Mutations in a minibinder against a HEAT repeat protein

The target is a HEAT repeat domain-containing protein from Methanomicrobiales.

Target sequence: MEIVQRKILREERSIQIIIDQLNHVSIPYRIKAATELGKIHHPVAVAALIRSLQDEESDVVHVVVRSISSIGDVSAVDPLIERLAGADRWVRRGVAHALGEIRDPRAVPTLTMLLDDERGEVRAAAAEALGKIGDPSVAAKIRTLLDDEKDIVQDAAWEALRAISERTEG

Starting binder sequence: MTPKEKFIEAATEKFRPMVLEFLEHAGVPDPEETADKLAENFEEALREYLEDEDIDEEDLGESPMPIVLDVIDANDELKSIWAL

Structure prediction before any mutation:
């Protein structure tokens, strides 16, 4: 249908204007572009955000991960996992959160490793994400976090175990 | 200054230059004055956001930008900067 095709092309051109700003020399404009793209549920926006996970500026990467989380597209799972290499605690926390929003079981091994992260906020985010995915195979590992030094981790572990139990009880 | 007050100062110093750049590019009259007012509003919103949070010296070692973004997006007046 010509009308439908014209709407698709106009939408992609409009999104492309924002995507071009992801290459802006100004960090604030790259942040603005990534923020705007996170509100657009379109494959072109998701693909651009995935490429921007490689931005040299960590503040931009934080925004990109946040925007990917907001969209929740399964195509971001492997790129998000790869981005953990060398990431600061905020990127690691954001990746764990985003993987929980996507709910793809491919993230389970990575999230399980993040249960041992040095930062409590990352361990808590990983436990929450695993609870959302609901894979019962990780329950024993999450249970060890009930004795975590941080209250936020204990709380996240408790809620994750409850969520997993509800999915597996019949 | 307490770690929380140091954090608030650092976050505001991330916010103001970013907003000023948007205001200048958009051609807003008196962009410095507008940026100052928005920064005051931002700081007030940030204090409310952090009301129940403990900030320690370890938190000062990383970028405040994730929190800056949360504060902007939770406030209708502040989030209008994305439309500039």
């Amino acid at each position: 249908m010509e009308i439908v095709q014209r709407k698709i092309l106009r939408e992609e051109r409009s999104i492309q204007i924002i995507i071009d700003q992801l290459n802006h020399v100004s960090i604030p404009y790259r942040i603005k572009a990534a923020t705007e793209l996170g509100k657009i549920h379109h494959p072109v926006a998701v693909a651009a955000l995935i490429r921007s996970l490689q931005d040299e500026e960590s503040d931009v990467v934080h925004v990109v991960v946040r925007s990917i989380s907001s969209i929740g597209d399964v195509s971001a799972v492997d790129p998000l996992i790869e981005r953990l290499a060398g990431a600061d605690r905020w990127v690691r926390r954001g990746v764990a959160h985003a993987l929980g929003e996507i709910r793809d079981p491919r993230a389970v091994p990575t999230l399980t490793m993040l249960l041992d992260d040095e930062r409590g906020e990352v361990r808590a985010a990983a436990a929450e994400a695993l609870g959302k995915i609901g894979d019962p195979s990780v329950a024993a590992k999450i249970r060890t976090l009930l004795d975590d030094e941080k209250d936020i981790v204990q709380d996240a572990a408790w809620e994750a175990l409850r969520a997993i139990s509800e999915r597996t009880e019949g | 200054m307490t770690p929380k007050e140091k954090f608030i100062e650092a976050a505001t110093e991330k916010f103001r230059p970013m907003v000023l750049e948007f205001l200048e590019h958009a051609g807003v009259p008196d962009p410095e004055e507008t940026a100052d007012k928005l920064a005051e509003n931002f700081e007030e919103a940030l204090r409310e956001y952090l009301e129940d949070e403990d900030i320690d010296e370890e938190d000062l070692g990383e970028s405040p930008m994730p929190i800056v973004l949360d504060v902007i997006d939770a406030n209708d007046e502040l989030k209008s900067i994305w439309a500039l």

All structures and binding changes described here are computer predictions rather than laboratory measurements.

The first candidate puts isoleucine in place of Glu21, in helix 1 of the starting binder. The glutamate hydrogen bonds to target Ser26 and lies against target Pro28 and Tyr29. The mutation is predicted to be an improvement. Ile21 gives up the hydrogen bond, keeps the other contacts and reaches target Lys32, while binder Phe22 shifts away from target Pro28 and Tyr29 toward Thr35. A nonpolar side chain probably suits this surface of rings and lysine carbons. This candidate becomes the template, the best design so far and the one that receives further mutations.

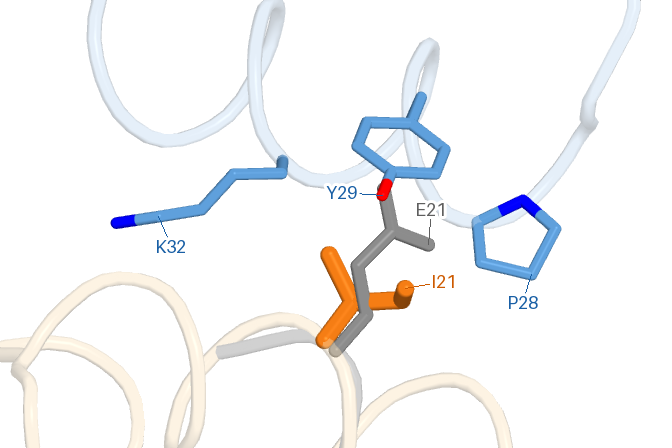
Isoleucine (orange) in place of Glu21 (gray) beside target Pro28, Tyr29 and Lys32 (blue), with the old binder laid onto the new pose. The close-ups each come from a single predicted structure, whose polar contacts are dashed; the text counts only contacts that most of the models share.

Next comes valine in place of Phe22, a helix 1 residue whose ring rests on target Ile31, Lys32 and Thr35. The sequence containing Val22 is predicted to bind more loosely. Valine reaches only Lys32, so it is probably unable to cover the patch as the ring does. The template keeps Phe22.

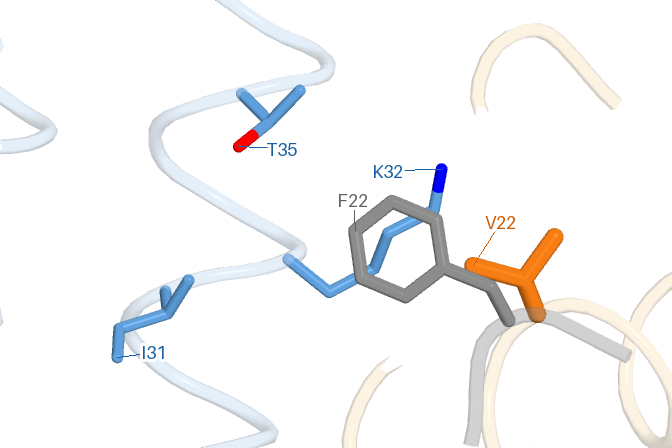
Valine in place of Phe22, with target Ile31, Lys32 and Thr35.

In helix 5, threonine goes in place of Ala83, which only grazes target Lys39. When it is introduced into the template, predicted binding holds steady. Threonine makes the same glancing contact, suggesting little to gain at this edge. A salt bridge from binder Asp54 to target Lys150 disappears without evident cost. The mutation is not carried forward.

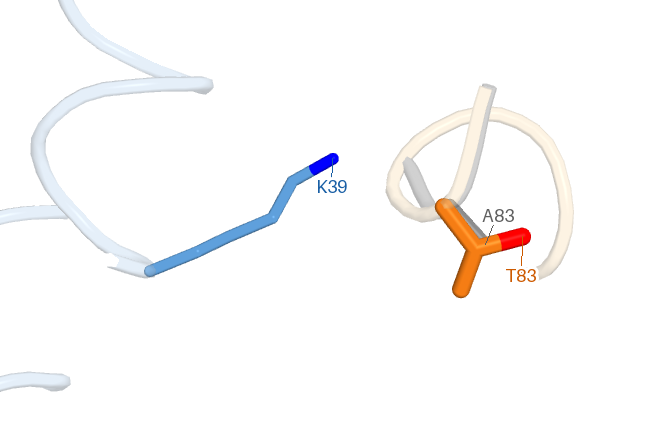
Threonine in place of Ala83, with target Lys39.

Now consider leucine in place of Asp70, in helix 4. In the template, the aspartate forms a salt bridge with target Arg93. With this mutation, the binder is expected to bind far more loosely. No reliable pose emerges, so the new contacts are unknown. A plausible cause is that leucine leaves the arginine without its negative partner. Asp70 stays.

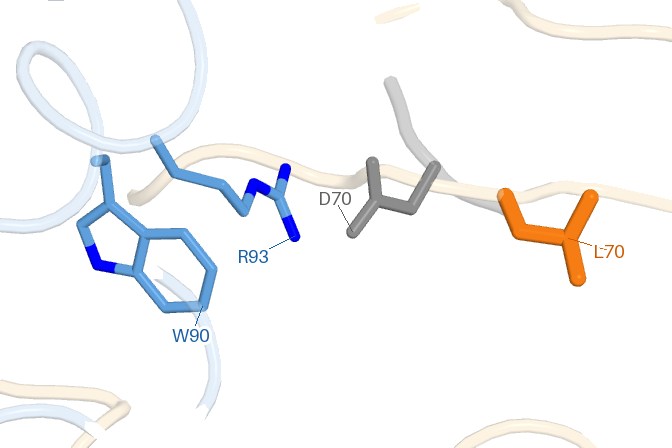
Leucine in place of Asp70, laid onto the template's pose, with target Trp90 and Arg93.

Another candidate combines aspartate in place of Phe22 with leucine in place of Ile67. Phe22 covers target Ile31, Lys32 and Thr35, and Ile67, in helix 4, leans on target Trp90. Set against the template, this variant is a far weaker binder in the prediction, and it cannot be placed on the target with confidence. Trading a large ring for a small charged group probably harms packing, but the effects of the two mutations cannot be separated. Neither is kept.

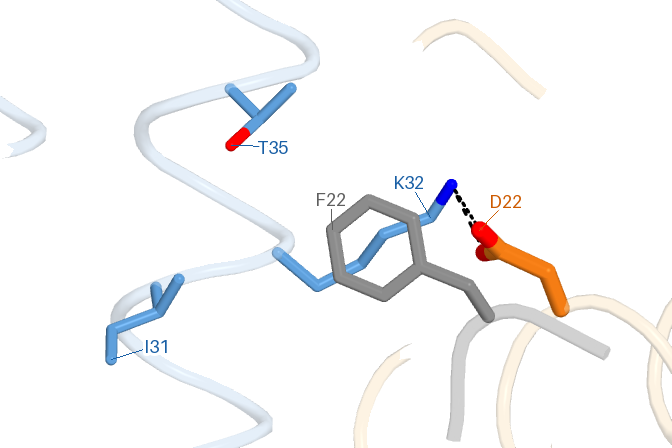
Aspartate in place of Phe22, with target Ile31, Lys32 and Thr35.

A single mutation follows, leucine in place of Phe22, again facing target Ile31, Lys32 and Thr35. It is predicted to be a large setback. Leucine touches only Lys32, and binder Asp59 comes close to the like charge of target Glu121. Being hydrophobic is apparently not enough, and since leucine fares worse than the smaller valine, size alone is no explanation either. The flat aromatic shape may be what matters. The template is unchanged.

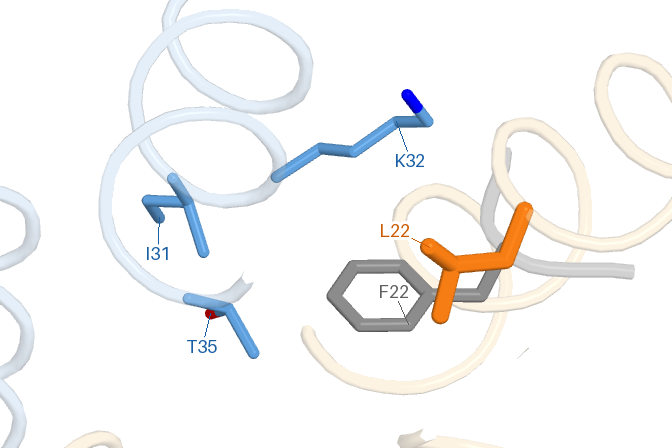
Leucine in place of Phe22, with target Ile31, Lys32 and Thr35.

Two helix 1 mutations come together, isoleucine in place of Pro17 and histidine in place of Ile21. Pro17 just brushes target Pro28, while Ile21 sits against target Pro28, Tyr29 and Lys32. The sequence containing both is modelled as binding about as tightly as the template. Ile17 makes no lasting contact, and His21 keeps Pro28 and Tyr29 but loses Lys32. Elsewhere, binder Met18 and Met65 gain packing, while binder Phe22 loses target Thr35 and some salt bridges open. Gains and losses may cancel. Neither mutation is adopted.

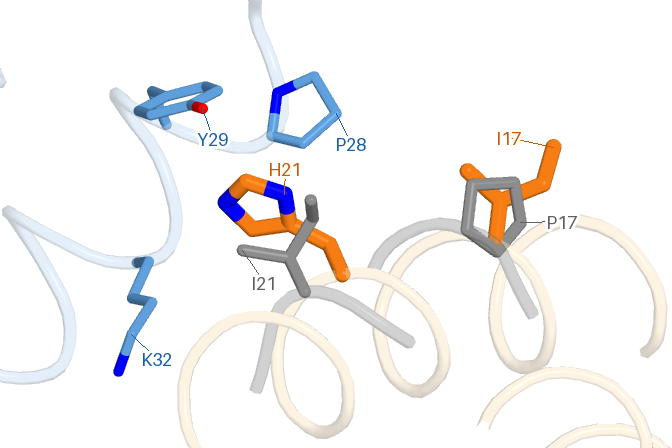
Histidine in place of Ile21 and isoleucine in place of Pro17, with target Pro28, Tyr29 and Lys32.

In helix 2, leucine goes in place of Thr34, which has no consistent contact with the target. When this mutation enters the template, computed binding declines. Leucine makes no steady contact either. The bridge from binder Asp54 to target Lys150 is lost, but that was harmless in the Thr83 candidate, so the contacts do not explain the decline. Thr34 remains.

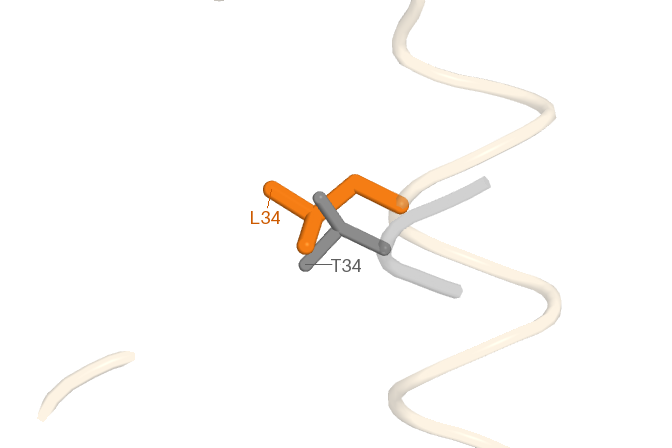
Leucine in place of Thr34, with no target residue near enough to draw.

The next candidate has histidine in place of Asn41 and methionine in place of Leu69. Asn41, in helix 2, has no regular target partner, and Leu69, in helix 4, rests against target His62 and Val63. With this pair, the binder is predicted to bind more tightly. His41 stays out of the interface, whereas Met69 keeps leucine's contacts and extends to target Arg66. The longer, flexible side chain may fit this surface better, although neither mutation is tested alone and so neither can take the credit. The gain comes despite lost salt bridges from binder Asp54 and Asp59 to target Lys150 and Arg119, respectively. Both mutations join Ile21 in the new template.

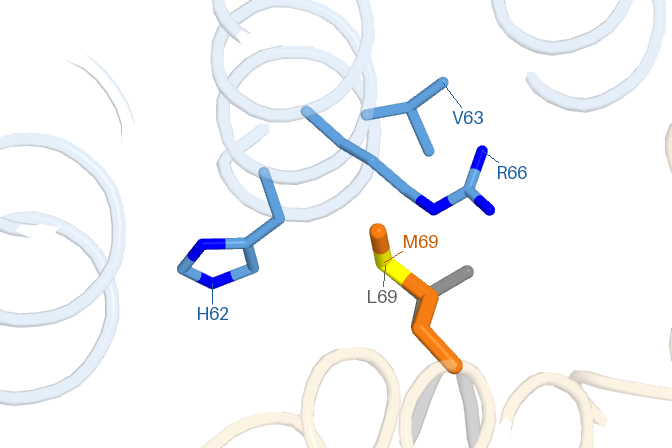
Methionine in place of Leu69, with target His62, Val63 and Arg66.

Back in helix 1, alanine goes in place of Pro17, which lightly touches target Pro28. Compared with the template, the Ala17 variant is predicted to be a much weaker binder. Alanine makes no stable contact, binder Lys14 loses its packing against target Asp59, and binder Phe22 loses target Ile31 and Thr35. Helix 1 may sit differently. Proline itself is not clearly required, since isoleucine was tolerated here alongside His21 in the earlier template. Pro17 is retained.

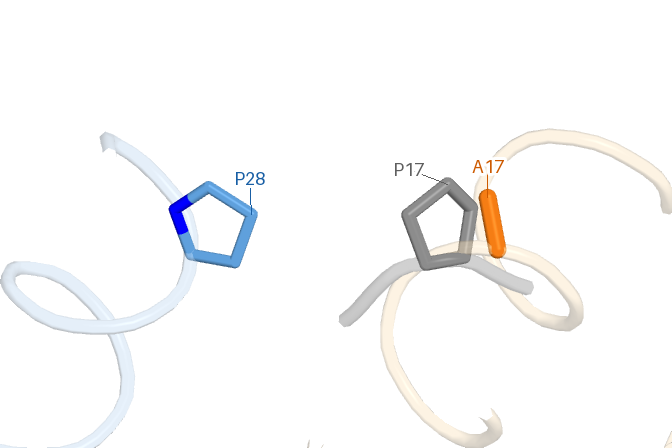
Alanine in place of Pro17, with target Pro28.

The same helix next receives alanine in place of Val19 and asparagine in place of His25. Val19 has no steady partner on the target, while His25 lies against target Lys32 and hydrogen bonds to target Glu36. The pair is a large predicted setback. Ala19 remains out of contact, and Asn25 keeps Lys32 but lacks the hydrogen bond. Binder Phe22, Met69 and Leu84 also lose contacts. Asparagine may be too short to reach Glu36, and alanine may loosen the binder's own packing, so either could be responsible. The template stands.

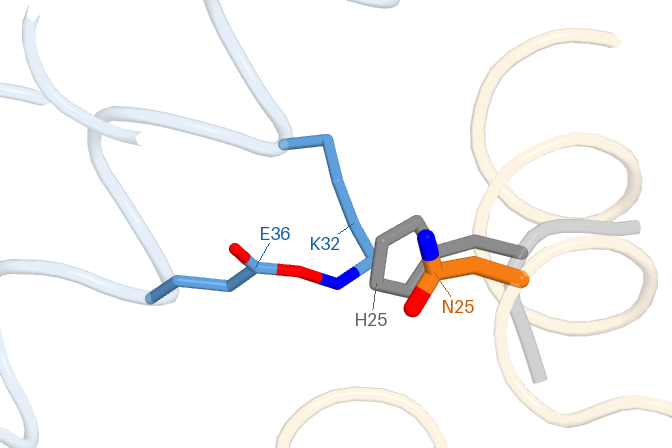
Asparagine in place of His25, with target Lys32 and Glu36.

Now take glutamate in place of Asp70 together with leucine in place of Ala83. Asp70 pairs with target Arg93, and Ala83 skims target Lys39. The sequence containing these mutations is expected to bind more loosely. Glu70 preserves the salt bridge and Leu83 still only skims the lysine, so the contacts give no explanation. The longer acid or the bulkier leucine could be at fault, and both are left behind.

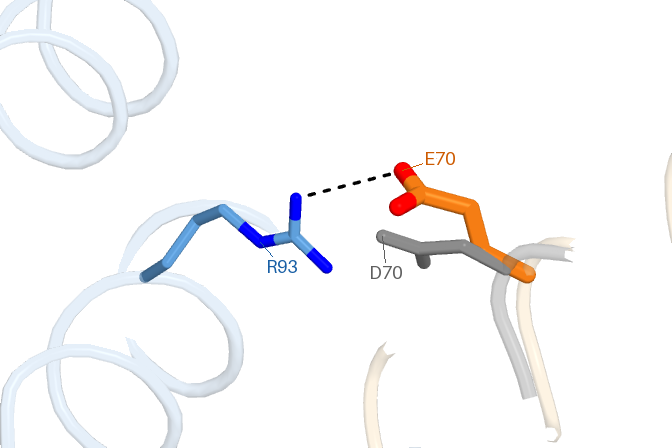
Glutamate in place of Asp70, with target Arg93.

Further along helix 4, glutamine goes in place of Ala74, which does not steadily engage the target. When it is introduced into the template, modelled binding stays level. Glutamine also finds no partner, which probably accounts for the lack of effect. The template keeps Ala74.

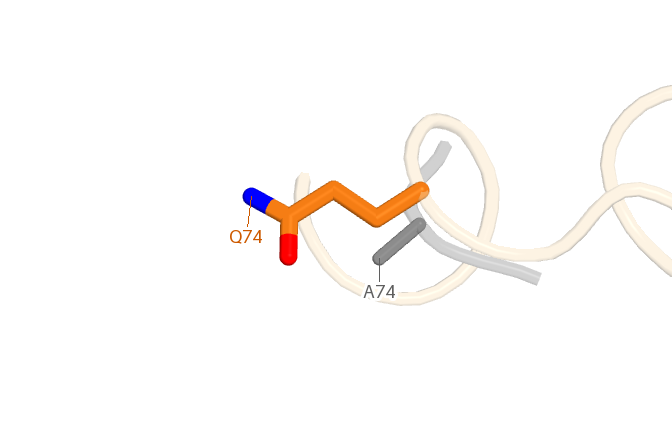
Glutamine in place of Ala74, with no target residue near enough to draw.

In a binder loop, glutamate goes in place of Asp76, another residue without a lasting target contact. This candidate is predicted to bind much like the template. Glu76 preserves the charge and also stays out of contact, so the target presumably meets the same surface. The mutation is not taken up.

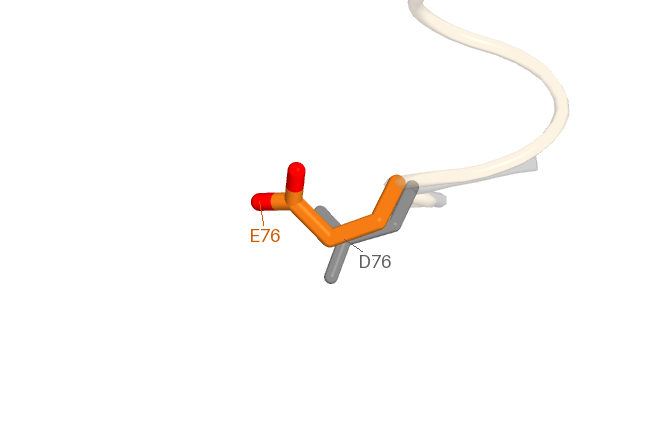
Glutamate in place of Asp76, with no target residue near enough to draw.

Another loop candidate puts glutamine in place of Glu62, which forms a salt bridge with target Arg89 and a hydrogen bond with target Trp90. Set against the template, this variant is computed to be a weaker binder. Gln62 keeps the hydrogen bond but loses the salt bridge, and a new bridge from binder Glu58 to target Arg119 does not make up the difference. Because glutamine and glutamate are nearly the same size, the missing charge is the likely cause. Glu62 stays.

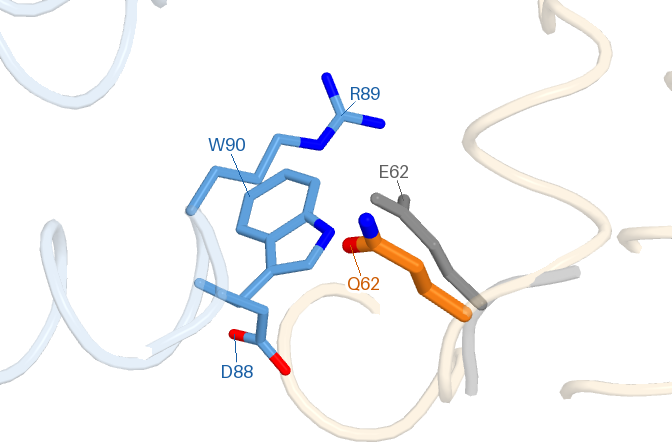
Glutamine in place of Glu62, with target Asp88, Arg89 and Trp90.

The best design overall carries isoleucine in place of Glu21, histidine in place of Asn41 and methionine in place of Leu69. It is predicted to bind far better than the starting binder, and its interface is modelled with confidence.

Final binder sequence: MTPKEKFIEAATEKFRPMVLIFLEHAGVPDPEETADKLAEHFEEALREYLEDEDIDEEDLGESPMPIVMDVIDANDELKSIWAL

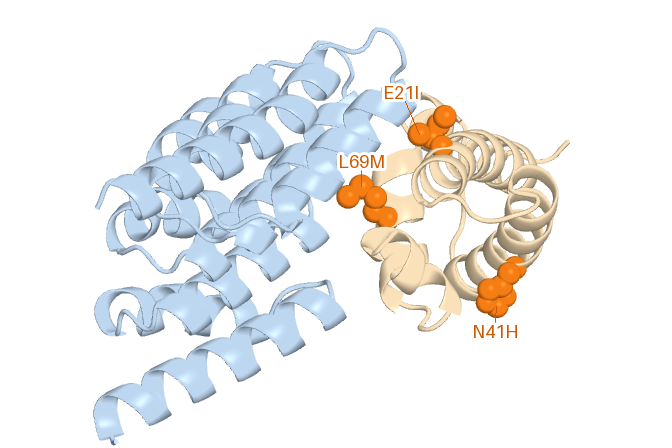
The whole final complex, with the target pale blue, the binder pale orange, and binder Ile21, His41 and Met69 as orange spheres.

The predictions favor a binder that packs helices 1 and 4 against the target and offers acidic side chains to its arginines. On helix 1, they favor a nonpolar isoleucine at position 21 against target Pro28 and Tyr29, and phenylalanine at 22 across target Ile31, Lys32 and Thr35. Histidine at 25, which reaches target Glu36, seems worth keeping along with binder Val19. On helix 4, they favor methionine at 69 against target His62, Val63 and Arg66, at least in the company of binder His41. The preferred acids are glutamate at 62 for target Arg89 and aspartate at 70 for target Arg93.

Other modelled contacts are not tested individually. Binder Lys14, Ser63 and Met65 surround target Asp59, binder Pro66 and Ile67 lie against target Trp90, and binder Asp73 and Trp82 meet target Arg66.

The predictions argue against small or aliphatic replacements for binder Phe22, against removing the charge at positions 62 or 70, and against alanine at 17 or leucine at 34. The modest changes tried alone at binder positions 74, 76 and 83 offer no predicted gain.